# Nanobody changes at the YrbA interface

The target is the YrbA protein from a Gammaproteobacteria bacterium.

Target sequence: MSPEDVKKLIEDGVEGAEAIISGEGCSLEATIISDVFEGKSMLAEQKMVYATVNHLIQSGELHALGIKAYTQAEWDEQQGG

Starting nanobody, numbered sequentially: EVQLVESGGGLVQAGGSLRLSCAASGFISNIANAYWYRQAPGKEREWVAAIILEDMTGYADSVKGRFTISRDNSKNTVYLQMNSLKPEDTAVYYCNVKVFGSRRGRRSYWGQGTQVTVSS

Co-folded model of the target and the binder:
Amino acid sequence: MSPEDVKKLIEDGVEGAEAIISGEGCSLEATIISDVFEGKSMLAEQKMVYATVNHLIQSGELHALGIKAYTQAEWDEQQGG
Amino acid sequence: EVQLVESGGGLVQAGGSLRLSCAASGFISNIANAYWYRQAPGKEREWVAAIILEDMTGYADSVKGRFTISRDNSKNTVYLQMNSLKPEDTAVYYCNVKVFGSRRGRRSYWGQGTQVTVSS
């Protein structure tokens, strides 16, 4: 399992998402940008993302995945005006 | 501030069982994910088990089928049931929890560790 595999799984499974993966080995962090997050609870966002990689969690290939979620507008604000 | 207190460690004979607890103190809004790690003397810390959100679980191959991670949200407590213990399981066990915060970040907290010693 590679960070690129995790990126692709998230982007394929979360509507409109761009995922930026950091970290090494089996413990990764994902920054995810998608307007699908608008109006969703944090639990709903987390469930949506973890569902894309659940098989890797269950197999033990992925030990931990941190999640930072942004809408496009929120991401643009973080990048400055 | 969240503080974590592990308990339930001790000395046990091979084949025995222990249940570790990791209780969050102070105000916490919600435990999102919880993990158990262990570190034997002279070795690197290794991942043992994870529980993600309510019920997504994963285990290291060396403990699969013998250990069970669980949580009780009403008590803000995470557990590790360890059965069929082997001398190789001897280590300091640490819990790690990640709590819900903002969508862009989570706070991560570690316990102080609890010693598990399995004698042959």
């Amino acid at each position: 399992m590679s960070p690129e595999d995790v990126k692709k799984l998230i982007e394929d499974g979360v509507e409109g998402a761009e995922a930026i993966i950091s970290g090494e080995g089996c413990s990764l962090e994902a920054t995810i940008i998608s307007d699908v997050f608008e109006g969703k609870s944090m639990l709903a966002e987390q469930k949506m993302v973890y569902a894309t990689v659940n098989h890797l969690i269950q197999s033990g290939e992925l030990h931990a995945l941190g999640i930072k979620a942004y809408t496009q507008a929120e991401w643009d604000e973080q990048q400055g005006g | 501030e969240v503080q974590l207190v592990e308990s339930g460690g001790g000395l046990v004979q091979a084949g025995g069982s222990l249940r570790l607890s990791c209780a969050a103190s102070g105000f916490i809004s919600n435990i999102a994910n919880a993990y158990w790690y262990r570190q034997a003397p002279g070795k690197e810390r290794e991942w043992v088990a994870a529980i993600i959100l309510e019920d997504m679980t994963g285990y290291a191959d060396s403990v699969k089928g013998r250990f069970t991670i669980s949580r009780d949200n009403s008590k803000n407590t995470v557990y590790l049931q360890m059965n069929s213990l082997k001398p190789e399981d001897t280590a300091v066990y640490y819990c790690n929890v990640k709590v819900f915060g903002s969508r862009r970040g989570r706070r991560s907290y570690w316990g102080q560790g609890t010693q598990v010693t399995v004698s042959s």

Every structure and binding outcome here comes from computation, not experiment.

## Contacts across the three CDRs

Problem: In trial 1, what does F100S do in the binder's CDR3?

Solution: Predicted affinity is far lower. F100 rests against target M42 and L43, and with serine no reliable pose emerges. This greasy patch probably needs a sizeable nonpolar partner.

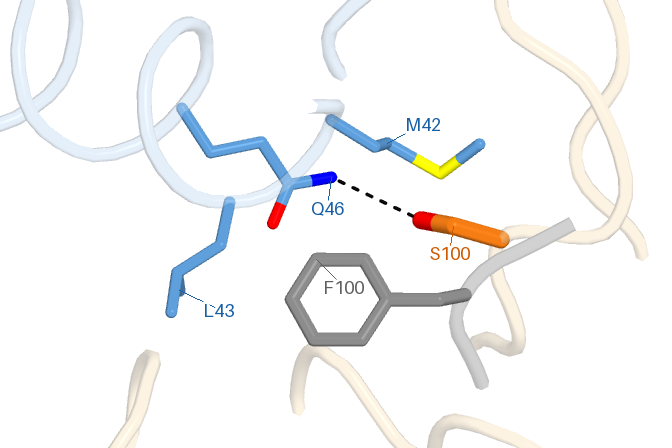
F100S beside target M42, L43 and Q46, with the old side chain gray, the new one orange and target residues blue. In every panel, a dashed line is a polar contact in that particular model; the discussion ignores those that don't recur across predictions.

Problem: Trial 2 combines Y35L in CDR1 with S102I and R104P in CDR3. What follows?

Solution: A large predicted loss, with no dependable pose. Previously, Y35 met target A64, S102 grazed M42, and R104 lay against Y70 and paired with E74. Proline cannot keep that salt bridge, but no single change is isolated.

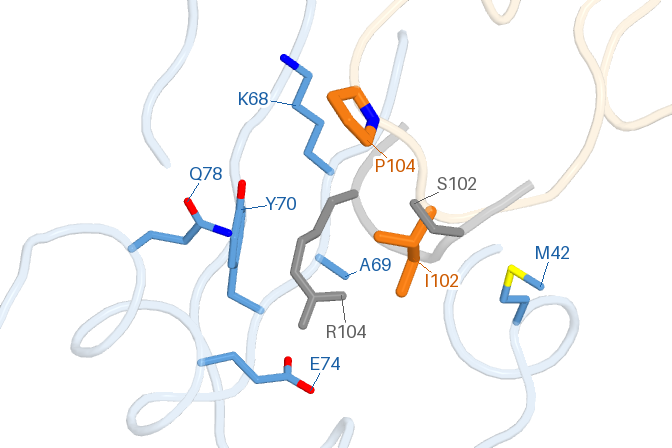
R104P and S102I, overlaid on the earlier pose, near target M42, Y70 and E74.

Problem: How does L53V in CDR2 fare in trial 3?

Solution: It is a much poorer predicted binder. L53 nestles among target L43, Q46, K47 and Y50, while the variant cannot be placed confidently. Valine may be too short to fill this site.

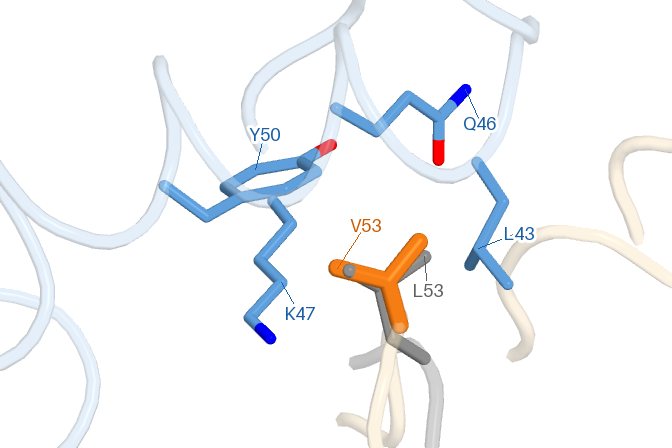
L53V with target L43, Q46, K47 and Y50.

Problem: Trial 4 makes N33H, I52T and G105N, one in each CDR. What is the result?

Solution: The variant comes out far behind in the prediction, its pose uncertain. N33 hydrogen-bonded to target Y50, I52 touched Y50 and I57, and G105 had no steady partner. Disturbing the contacts around Y50 is one possible cause.

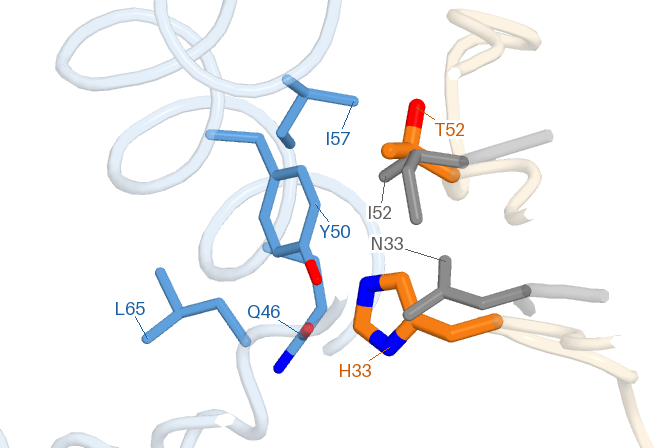
N33H and I52T near target Y50 and I57.

## Around target H63 and the CDR3 loop

Problem: What does A50S in CDR2 do in trial 5?

Solution: It is expected to enhance affinity and becomes the current lead. Alanine only brushed target H63, whereas serine hydrogen-bonds to its backbone, and binder M56 gains contact with target I57. The hydroxyl seems to add a bond at little cost in space.

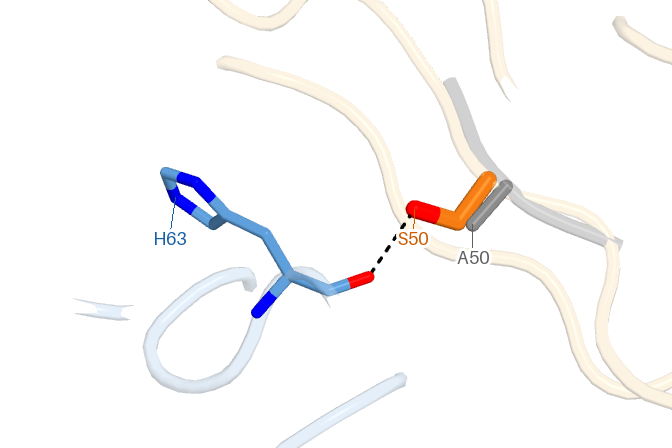
A50S beside target H63.

Problem: Trial 6 tries N33A, S50H and R104Y. How does it compare?

Solution: Predicted affinity falls far below the current lead's, and no trustworthy pose remains. The replaced residues bonded to target Y50 (N33), the H63 backbone (S50), and E74 and the A69 backbone (R104). Any of these could matter.

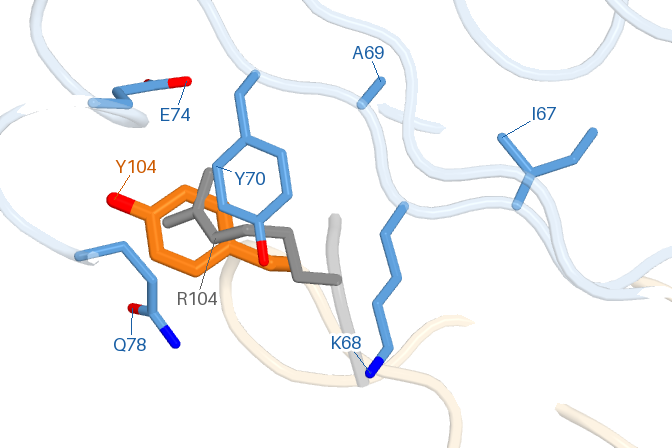
R104Y near target K68, A69, Y70 and E74.

Problem: In trial 7, what comes of G58D in CDR2?

Solution: It is expected to reduce affinity sharply. G58 skims target I57 and Q58, and the aspartate variant finds no convincing pose. There may be no room for a charged side chain.

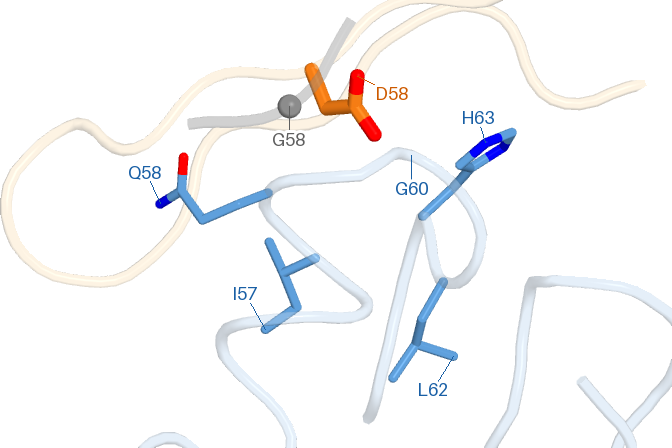
G58D near target I57, Q58 and H63.

Problem: Trial 8 pairs Y35K with R103H in CDR3. What happens?

Solution: The predicted loss is large, and the pose is unresolved. Y35 covered target A64, and R103 formed salt bridges with E45 and E74. Lysine brings charge to a nonpolar contact, while histidine is shorter than arginine and mostly neutral, so either could be responsible.

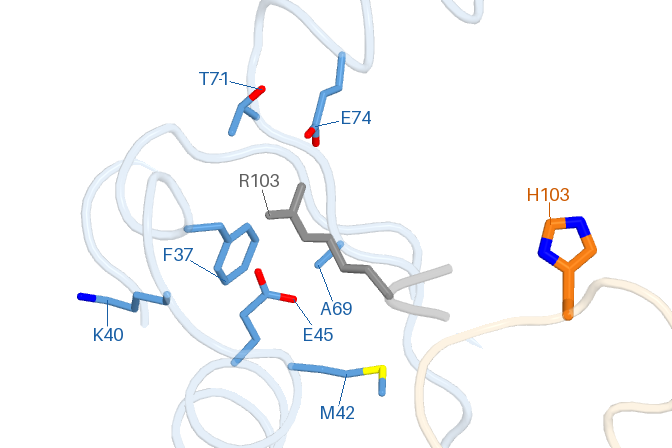
R103H, overlaid on the earlier pose, near target E45 and E74.

Problem: How does R106F in CDR3 fare in trial 9?

Solution: Predicted affinity is about the same, so the current lead stays. A hydrogen bond to target Q46 gives way to contact with G66. Binder R103 gains a backbone-to-backbone bond with target A69 as R104 loses its bond there. These exchanges may cancel.

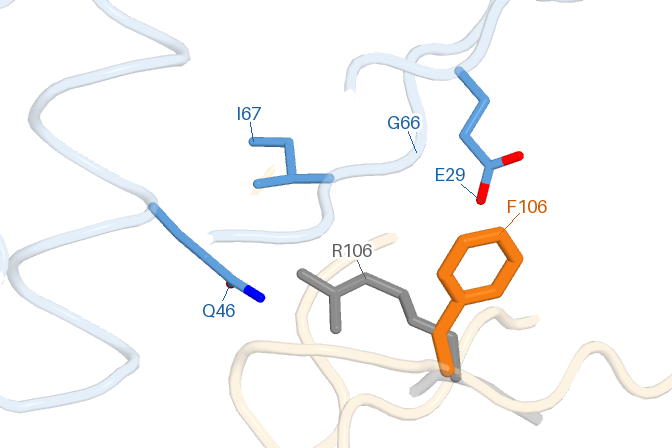
R106F near target Q46 and G66.

Problem: Trial 10 makes Y35S alone. What is the effect?

Solution: It comes out far behind in the prediction. Tyrosine lay against target A64, but serine only grazes H63 and A64, and the pose shifts. Binder N33 gains a bond to the target L65 backbone, while R104 loses its bonds to A69 and E74. The ring probably helps seat the nanobody.

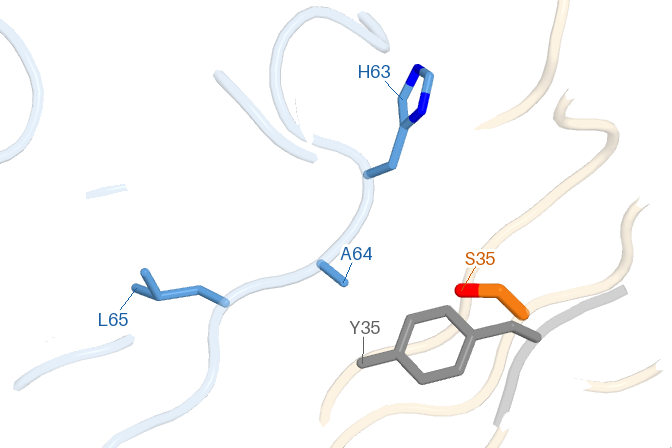
Y35S beside target H63, A64 and L65.

Problem: What do R104W and R106E do together in trial 11?

Solution: They give a predicted gain and form the current lead. W104 lies against target Y70 and E74, giving up arginine's salt bridge and its bond to A69. E106 drops the bond to Q46 and just brushes G66. The contacts do not explain the gain, and neither change is isolated.

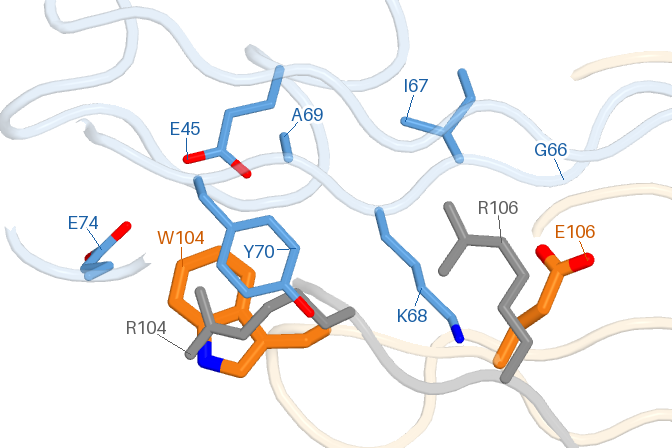
R104W and R106E near target G66, Y70 and E74.

## Along the target helix bearing Q46 and Y50

Problem: Trial 12 combines A32R in CDR1, Y59H in CDR2 and the reversal W104R. How does it do?

Solution: It is a better predicted binder and becomes the current lead, retaining S50 and E106. Where alanine had no steady contact, R32 reaches target L43 and Q46, hydrogen-bonding to Q46. R104 regains its bonds to A69 and E74. H59 loses tyrosine's faint touch on target G60, and binder M56 leaves I57. The added polar bonds may help, though credit cannot be divided.

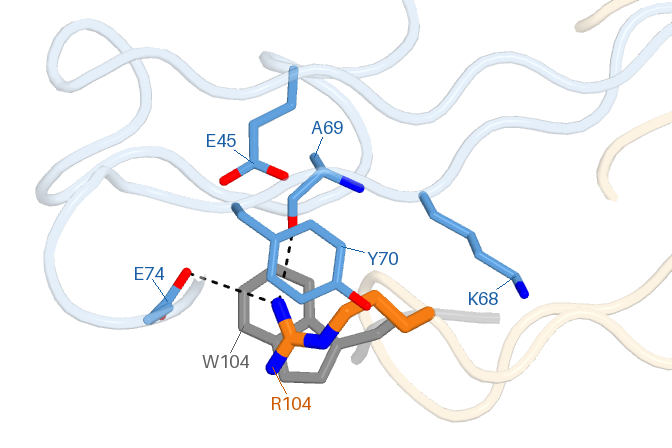
W104R with target K68, A69, Y70 and E74.

Problem: In trial 13, what follows from L53F and T57N in CDR2?

Solution: Predicted affinity is much lower. F53 keeps leucine's contacts with target Q46, K47 and Y50 and adds L43, but binder R32 no longer lies against Q46. Binder position 57 grazes target I57 and Q58 either way. The ring may crowd R32, although T57N could also contribute.

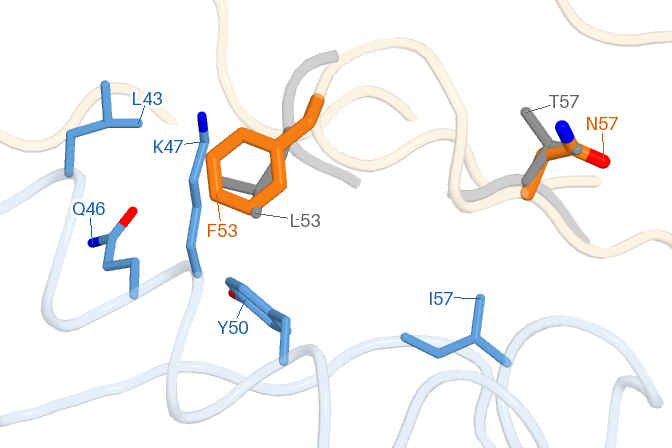
L53F and T57N near target L43, Q46, Y50 and I57.

Problem: What does N33D do in trial 14?

Solution: It brings a large predicted loss. Aspartate keeps the hydrogen bond to target Y50, while binder R32 loses contact with L43. So small a difference in contacts hardly explains the result; negative charge may be costly at this site.

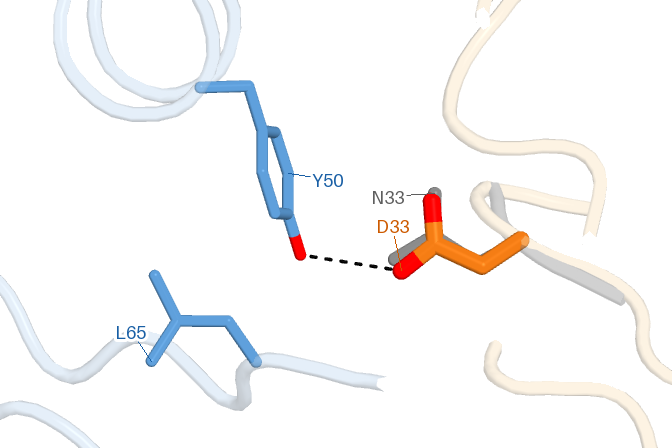
N33D beside target Y50 and L65.

Problem: Trial 15 joins N33F with L53I. How does the pair compare?

Solution: It is a far poorer predicted binder. F33 trades the hydrogen bond to target Y50 for contact with Q46 and Y50, and I53 keeps leucine's partners. Binder E54 gains a salt bridge to target K47 and M56 reaches I57, but R32 leaves Q46 and M56 leaves Y50. The lost hydrogen bonds may outweigh the additions.

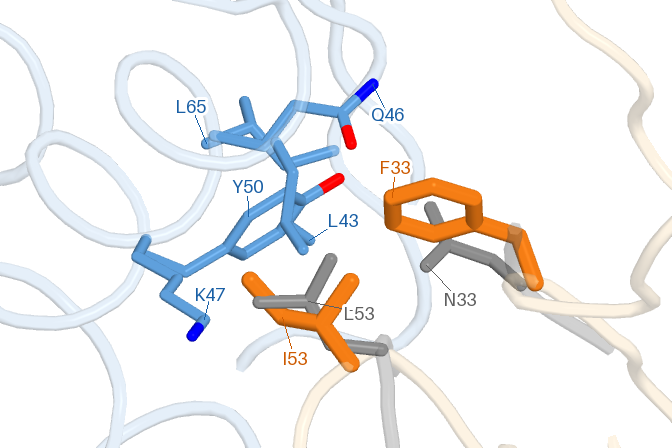
L53I and N33F near target Q46, K47 and Y50.

Problem: What is the effect of L53G in trial 16?

Solution: It is expected to reduce affinity greatly. Leucine's contacts with target Q46, K47 and Y50 vanish, and glycine makes no steady replacement, probably leaving a gap against the helix.

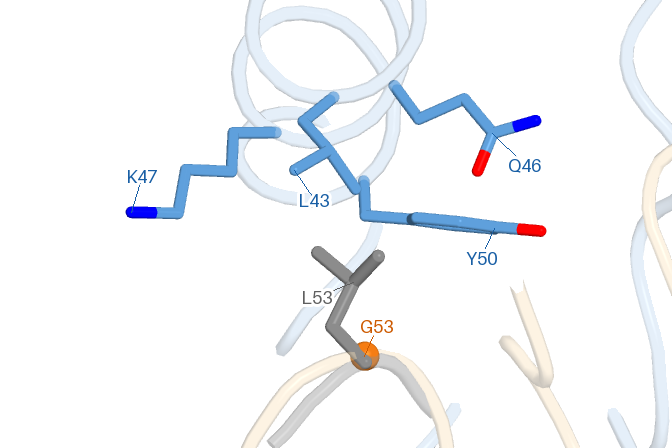
L53G with target L43, Q46, K47 and Y50.

## What YrbA wants from a binder

The best design is that of trial 12, carrying A32R, A50S, Y59H and R106E. Its modelled interface is confident, and its predicted affinity is far higher than the starting design's.

Final sequence: EVQLVESGGGLVQAGGSLRLSCAASGFISNIRNAYWYRQAPGKEREWVASIILEDMTGHADSVKGRFTISRDNSKNTVYLQMNSLKPEDTAVYYCNVKVFGSRRGERSYWGQGTQVTVSS

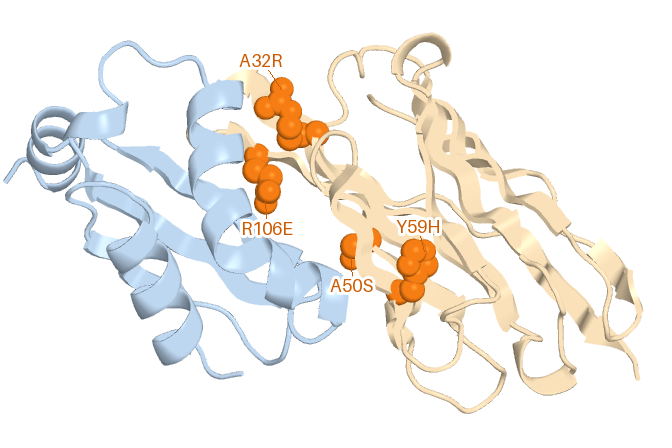
The final complex, target pale blue and binder pale orange, with side chains that differ from the start as orange spheres.

The predictions favor nonpolar bulk at binder F100, against target M42; Y35, against A64; and L53, against Q46, K47 and Y50. Binder I52 and M56 also flank target Y50, and framework W47 meets G60 and H63, though none is tested alone.

Among polar contacts, they favor a neutral N33 bonding to target Y50 and a small hydroxyl at binder S50 for the H63 backbone. The best design also uses long, positive side chains: R32 for target Q46, R103 for E45 and E74, and R104 for E74 and the A69 backbone. Position 104 accepts tryptophan alongside E106, and position 106 appears tolerant.

The predictions argue against shrinking binder positions 35, 53 or 100, and against aspartate at 33 or 58. Isoleucine and phenylalanine at 53 also fare poorly, though only in combination with other changes.